Side-chain replacements in a minibinder against a DUF7344 protein

The target was a DUF7344 domain-containing protein from Natronosalvus. Its site was a mostly helical, hydrophobic surface with charged edges.

Target sequence: MSSEPNPPDKVLLAIASEQRRIILRTLEFADEEAMEMDALADRVAEALRNTDRADSEHRKRVRTALHHVHLPKLEACGMVVRDPETNRIRNATGDLGQELLTVLESYETQV

Starting binder, 65 residues: MKKFDFSSLKLSPSARRTLRYYAETSLKNQEKYKEIDDEDDDDDDKEFYKSLKDGLIKFLKELKN

Structure prediction before any mutation:
């Protein structure tokens, strides 16, 4: 998987979700090479509410969706890699996918 | 509902090549990936995907001119 680019159609399907776009951007710009799952979920929850303070129910819902829905989808298409021993998540989107996310972000934030 | 008009953005040459790549490859494979297995994705996410694909196709057509 690491020796070839992610299939473009799978990339488009994966980034259709706002939460998955936030997950990938969070992993790309994190200070660490791999993020602990709970830390990733907290950062995603904050991004969805556009605040650094989110209530516990919101964080719980984001954690549940991330664990059961979003990370499995991203892992299945090769855009993230989960370390089975540490349960940490690494970005594996690749340069082309990251540039696409950057273009979409500039479009999403234009007034 | 958002509609993508990539031709109206000021894109770097690298970004234009990347969009062309995704547009050309997505168009080649569109019937293969036509069925979306995303019962877990909400309606806004499904609409985003459709709008993104439509925008890429439009962008590609405008490049040929």
């Amino acid at each position: 998987m690491s020796s070839e680019p992610n299939p473009p159609d799978k990339v488009l399907l994966a980034i259709a979700s706002e939460q998955r776009r936030i997950i990938l951007r969070t992993l790309e710009f994190a200070d660490e090479e791999a993020m602990e799952m709970d830390a990733l979920a907290d950062r995603v929850a904050e991004a969805l509410r556009n605040t650094d303070r989110a209530d516990s129910e919101h964080r719980k819902r984001v954690r549940t969706a991330l664990h059961h829905v979003h990370l499995p989808k991203l892992e299945a298409c090769g855009m993230v890699v989960r370390d089975p021993e540490t349960n940490r998540i690494r970005n594996a989107t690749g340069d082309l996918g990251q540039e696409l996310l950057t273009v979409l972000e500039s479009y999403e934030t234009q007034v | 509902m958002k509609k993508f008009d990539f031709s109206s953005l000021k894109l770097s040459p690298s970004a234009r090549r990347t969009l062309r790549y995704y547009a050309e490859t997505s168009l080649k494979n569109q019937e293969k990936y036509k069925e979306i297995d995303d019962e877990d994705d909400d309606d806004d996410d499904k609409e985003f995907y459709k709008s993104l694909k439509d925008g890429l196709i439009k962008f590609l057509k405008e490049l040929k001119n």

Nothing was measured; all structures and outcomes here were computed predictions.

At the start, the binder's opening loop lay against target Val103, Leu104 and Tyr107. Its first helix covered target Pro8, Leu96, Glu99 and Leu100, its third helix covered target Leu12, Leu13 and Ala16, and an acidic loop reached target Arg20. Each variant was made from the running best, initially this design, and all replacements were in the binder.

The predicted outcome for lysine 3 to phenylalanine with leucine 9 to isoleucine, compared with the starting design, was a wash. Binder position 3 kept its hydrogen bond to target Tyr107, which used the binder's backbone and so needed no particular side chain. Binder Ile9 rested on the same ring as the leucine had. Neither replacement was kept.

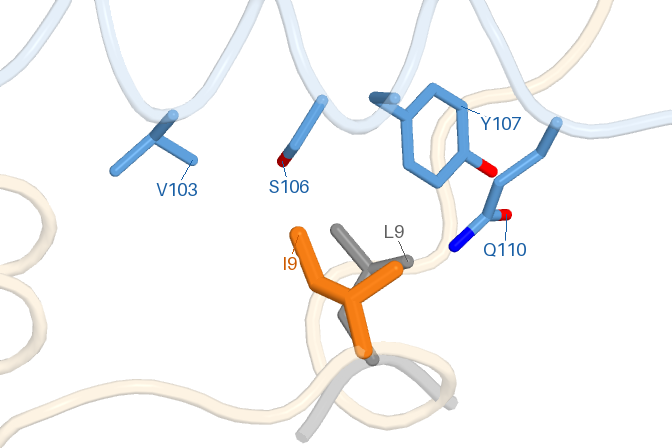
Leucine 9 to isoleucine, with the old side chain in gray, the new in orange, and target Val103, Ser106, Tyr107 and Gln110 in blue. Throughout, dashed lines are the polar contacts of just the one model drawn; a bond that most other predictions lack is treated as absent in the text.

The variant with isoleucine 36 to glutamine and aspartate 37 to threonine was predicted to bind more strongly than the running best. Binder Gln36 only grazed target Leu13, where isoleucine had packed, and position 37 traded a marginal contact with target Lys73 for one with Leu13. Neighboring binder Asp38 now lay against target Lys73, so the benefit may have come from a resettling of the loop. Both replacements were carried forward.

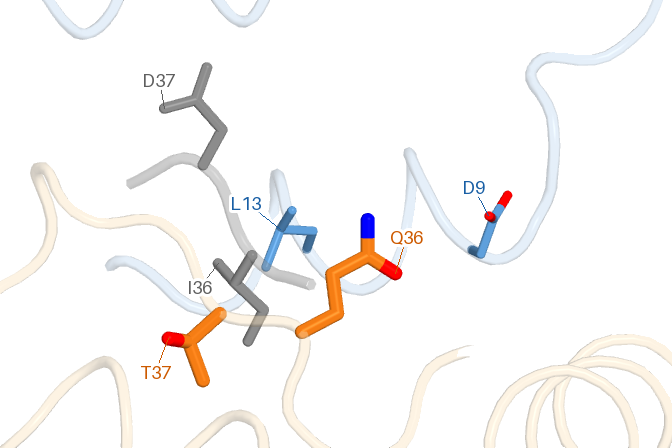
Isoleucine 36 to glutamine and aspartate 37 to threonine, with target Asp9 and Leu13.

For the binder carrying leucine 11 to glycine and serine 14 to leucine, the modelled association was on par with the running best. Binder Gly11 gave up the loop's contact with target Val103, and Leu14, in the first helix, exchanged a hydrogen bond to target Glu99 for packing. Other contacts also lapsed, including binder Phe48 against target Leu104, leaving the even result unexplained. The running best stood.

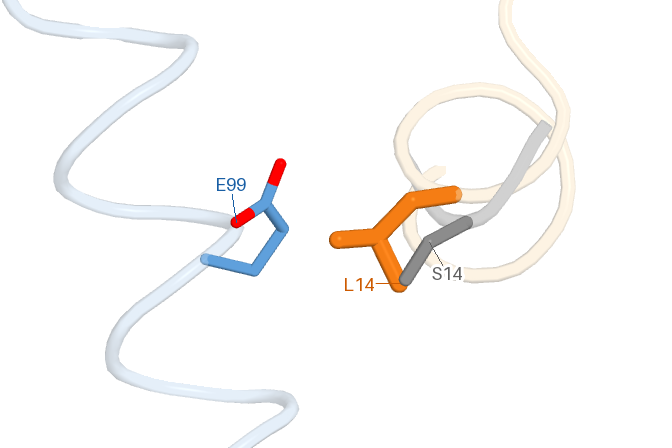
Serine 14 to leucine, with target Glu99.

With aspartate 5 to tyrosine, arginine 20 to alanine, threonine 25 to alanine and glutamate 39 to proline, predicted binding improved. Binder position 5 kept its backbone hydrogen bond to target Tyr107, position 25 stayed on target Pro8, and the other two had no lasting contact before or after. The contacts did not explain the gain. Alanine may have steadied the first helix and proline stiffened the acidic loop, but no replacement could be credited alone. All four were kept.

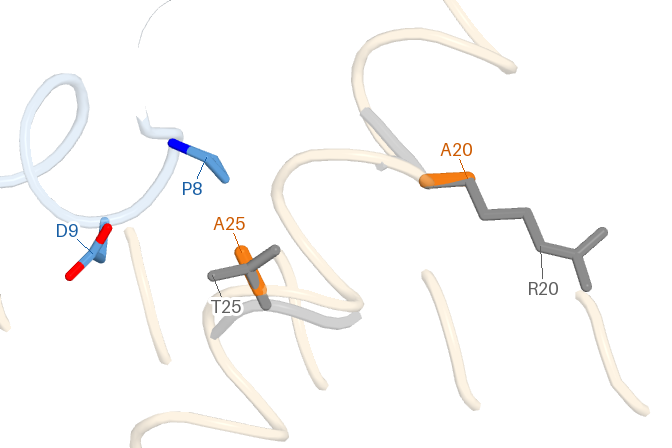
Threonine 25 to alanine and arginine 20 to alanine, with target Pro8 and Asp9.

With phenylalanine 6 to leucine, leucine 19 to glutamine, aspartate 41 to leucine and tyrosine 49 to histidine introduced, the computed affinity fell sharply. The variant could not be placed reliably and was dropped. Previously, binder Phe6 had covered target Val103, Leu104 and Tyr107, binder Leu19 had met target Val103, and binder Tyr49 had spanned target Leu12, Leu13 and Ala16. Binder Asp41 had formed a salt bridge with target Arg20. Smaller or more polar groups on hydrophobic patches, together with the lost charge, probably undermined several anchors at once.

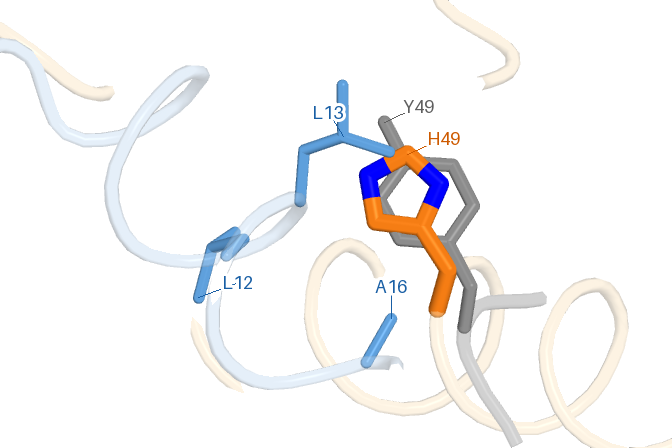
Tyrosine 49 to histidine, with target Leu12, Leu13 and Ala16.

Against the running best, the computed outcome for lysine 2 to isoleucine with leucine 56 to isoleucine was a loss. Binder Lys2 had leaned on target Tyr107 and hydrogen-bonded to its backbone; isoleucine, lacking a side-chain donor, did neither. Binder Ile56, in the third helix, still met target Leu12, while binder Tyr22 left target Leu96. The loosened chain end was a plausible cause, and the pair was discarded.

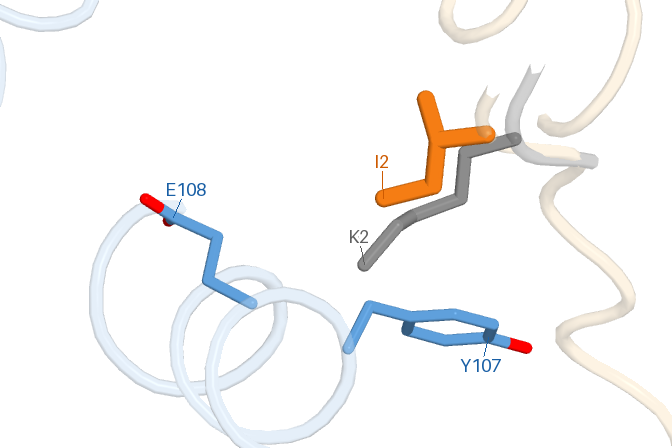
Lysine 2 to isoleucine, with target Tyr107 and Glu108.

The variant with tyrosine 22 to leucine, glutamate 35 to lysine and aspartate 45 to glutamate was expected to bind more weakly than the running best. Binder Leu22 retained much of the tyrosine's packing but lost target Val11 and the hydrogen bond to the backbone of target Gly97. Binder Glu45 exchanged a hydrogen bond to the backbone of target Glu18 for a salt bridge with target Arg20, and position 35 stayed off the interface. Even with another salt bridge, from binder Asp41 to target Lys73, charge pairing apparently could not offset the poorer fit. None was kept.

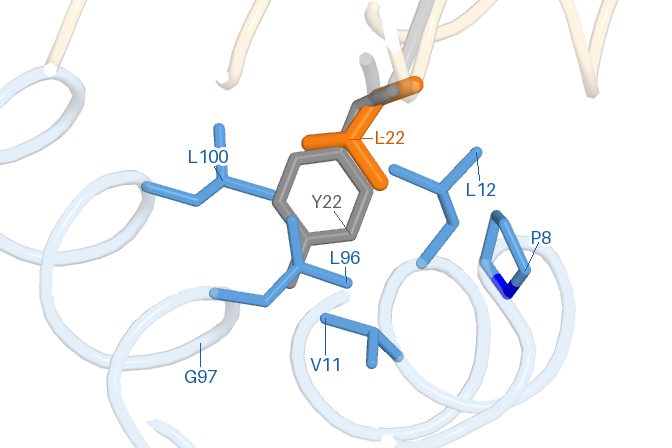
Tyrosine 22 to leucine, with target Pro8, Val11, Leu12, Leu96, Gly97 and Leu100.

For the binder carrying tyrosine 5 to glutamate, serine 14 to aspartate, alanine 15 to leucine and aspartate 38 to methionine, association was predicted to be disfavored relative to the running best. Binder Glu5 preserved the backbone bond to target Tyr107, and binder Leu15 reached target Val103. However, positions 14 and 15 lost their hydrogen bonds to target Glu99, and binder Met38 could not maintain the salt bridge with target Lys73. Adding an acid beside a glutamate while removing one beside a lysine likely worsened the charge match. The variant was set aside.

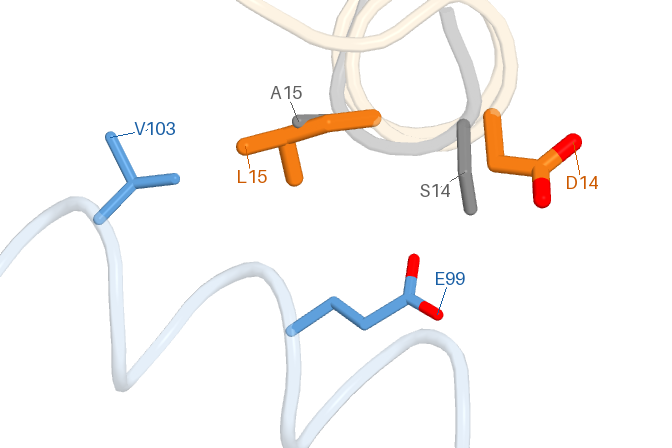
Alanine 15 to leucine and serine 14 to aspartate, with target Glu99 and Val103.

With leucine 9 to methionine and leucine 56 to phenylalanine, modelled binding weakened. Binder Met9 reached target Val103 as well as Tyr107, and binder Phe56 stayed on target Leu12. Binder Leu52, however, lost its hold on that leucine, perhaps crowded by the larger ring a helical turn away. Neither replacement went forward.

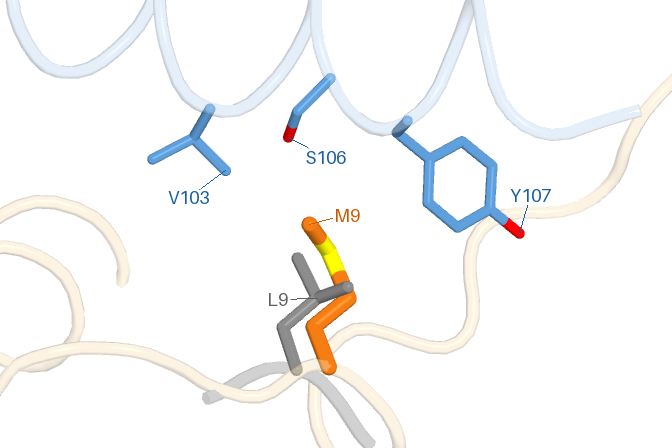
Leucine 9 to methionine, with target Val103, Ser106 and Tyr107.

With alanine 25 to valine and leucine 56 to isoleucine introduced, the predicted affinity fell. The two positions still met target Pro8 and Leu12, respectively, so the contacts offered no explanation. Both new side chains branch next to the backbone, which may have suited their helices less well. The running best was unchanged.

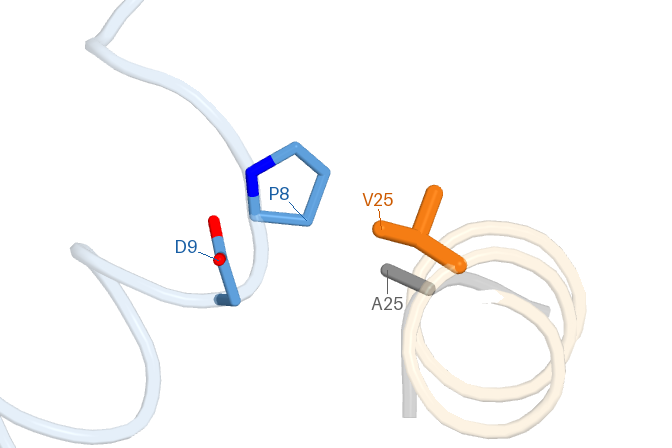
Alanine 25 to valine, with target Pro8 and Asp9.

The modelled outcome for threonine 18 to valine, lysine 53 to leucine and leucine 56 to isoleucine, relative to the running best, was a gain. Binder Val18, with a methyl in place of a hydroxyl, gave up a hydrogen bond to target Glu99 but packed against target Leu100 as well as Leu96 and Glu99. Binder Leu53 newly brushed target Leu12, which binder Ile56 still contacted. In the second helix, binder Lys32 gained a salt bridge to target Asp9, and binder Tyr33 engaged that residue's backbone and target Pro8. Since Ile56 had appeared in two losing variants, its companions seemed the likelier source of the benefit. All three were carried forward.

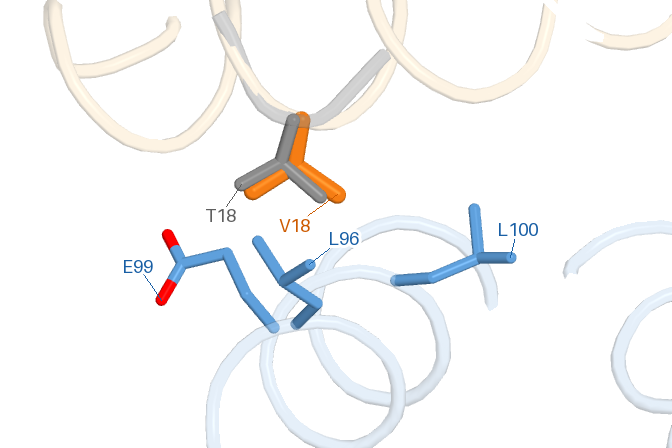
Threonine 18 to valine, with target Leu96, Glu99 and Leu100.

The variant with arginine 16 to lysine, serine 26 to isoleucine and aspartate 43 to glutamate was computed to bind about as well as the running best. Binder positions 16 and 43 kept their charges and remained away from the target. Binder Ile26 gained contact with target Leu12 as binder Ile56 lost it, suggesting that one hydrophobic group simply stood in for another. The replacements were not retained.

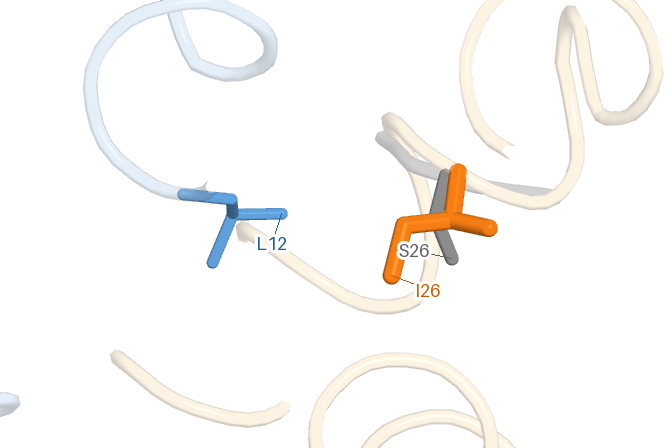
Serine 26 to isoleucine, with target Leu12.

For the binder carrying leucine 19 to valine, aspartate 40 to tyrosine and aspartate 45 to serine, predicted association was roughly level with the running best. The shorter binder Val19 scarcely reached target Val103, and binder Ser45 only skimmed target Ala16, Ser17 and Glu18. Binder Tyr40 lay against target Val69 and Lys73 without the former salt bridge. Meanwhile, binder Tyr22 recovered target Leu96 and its bond to the Gly97 backbone, possibly compensating. The running best stayed in place.

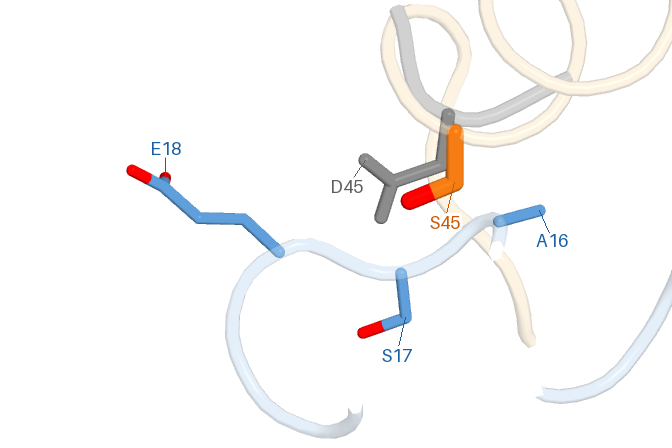
Aspartate 45 to serine, with target Ala16, Ser17 and Glu18.

With tyrosine 22 to asparagine, alanine 25 to glutamate, lysine 32 to leucine and aspartate 41 to histidine, computed binding weakened greatly. No dependable arrangement of the complex emerged, so only the old contacts could be read. Binder Tyr22 had covered target Pro8, Val11, Leu12 and Leu100, with binder Ala25 also on the proline, a surface probably ill suited to asparagine and glutamate. The other replacements removed the charges paired with target Asp9 and Arg20. The variant was rejected.

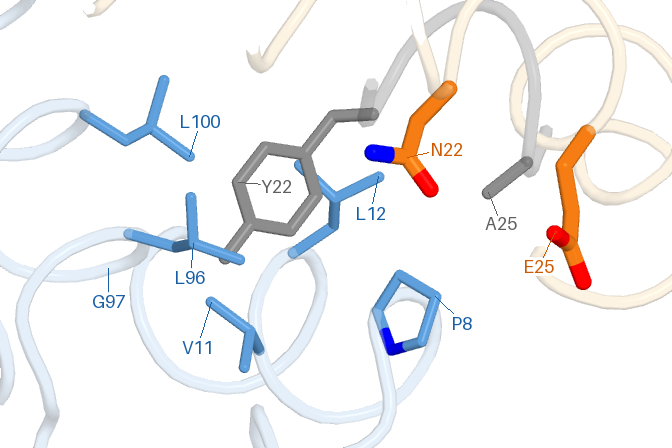
Tyrosine 22 to asparagine and alanine 25 to glutamate, overlaid on the earlier design's pose, with target Pro8, Val11, Leu12 and Leu100.

With tyrosine 5 to valine, leucine 9 to tryptophan and aspartate 40 to glutamate introduced, the expected affinity fell. Binder Glu40 preserved both the packing and the salt bridge with target Lys73. In the opening loop, binder Val5 and Phe6 lost their backbone bonds to target Tyr107, and binder Trp9 found no stable contact where leucine had met that ring. Disruption of this loop seemed the likelier cause, and nothing was kept.

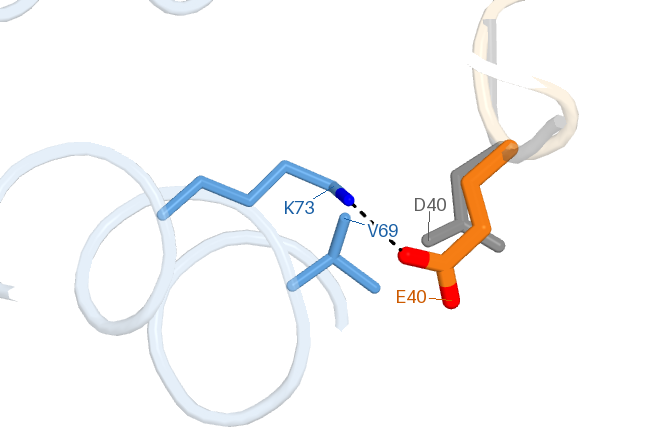
Aspartate 40 to glutamate, with target Val69 and Lys73.

The predicted outcome for lysine 2 to isoleucine with glutamine 30 to glutamate, compared with the running best, was a large loss. Binder Ile2 settled on target Tyr107, which the lysine had by then only grazed, while position 30 in the second helix remained out of contact. The binder shifted, and its Phe6 came away from target Leu104 and Tyr107. Losing that anchor may have outweighed the new contact, though neither replacement was tested alone. Both were dropped.

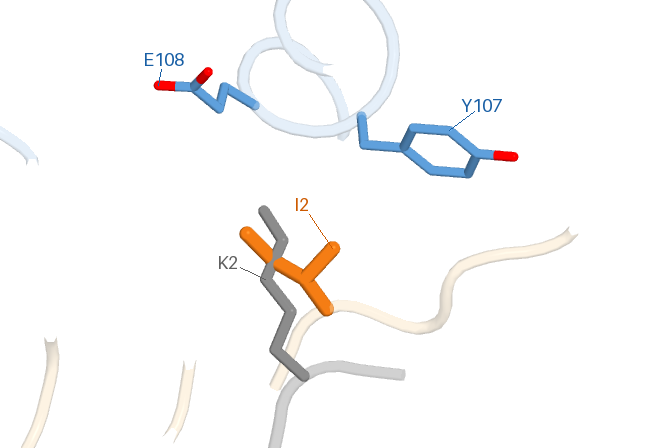
Lysine 2 to isoleucine, with target Tyr107 and Glu108.

The overall best was the variant that introduced Val18, Leu53 and Ile56 into a binder already carrying Gln36, Thr37, Tyr5, Ala20, Ala25 and Pro39. It was predicted to bind far better than the start, with a confidently modelled interface.

Final sequence: MKKFYFSSLKLSPSARRVLAYYAEASLKNQEKYKEQTDPDDDDDDKEFYKSLLDGIIKFLKELKN

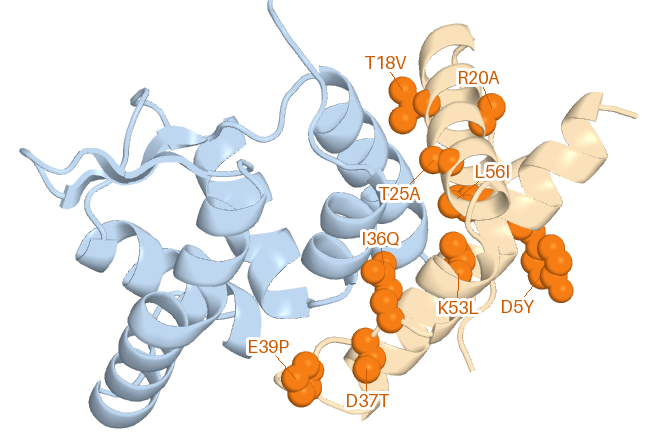
The whole final complex, with the target in pale blue, the binder in pale orange and side chains that differ from the start as orange spheres.

The predictions favored a broad hydrophobic face built around aromatic side chains. Binder Phe4 and Phe6 covered target Leu104 and Tyr107, supported by backbone hydrogen bonds from positions 5 and 6 and a medium-sized aliphatic residue at 9. Binder Tyr22 spanned target Pro8, Val11, Leu12 and Leu100, flanked by small nonpolar residues, valine at 18 and alanine at 25. Binder Phe48, Tyr49 and Leu52 together covered target Leu12, Leu13, Ala16 and Leu104. At the edges, the predictions favored complementary charge: acids at binder positions 38, 40 and 41 facing target Arg20 and Lys73, although the acid at 40 was dispensable in one variant, and lysine at 32 facing target Asp9.

The predictions disfavored variants that shrank the aromatics at binder positions 6, 22 and 49 or made them more polar, removed the charges at 32, 38 or 41, put an acid beside target Glu99, added large rings at 9 or 56, or placed isoleucine at 2. Because replacements always came in groups, each of these preferences remained an inference.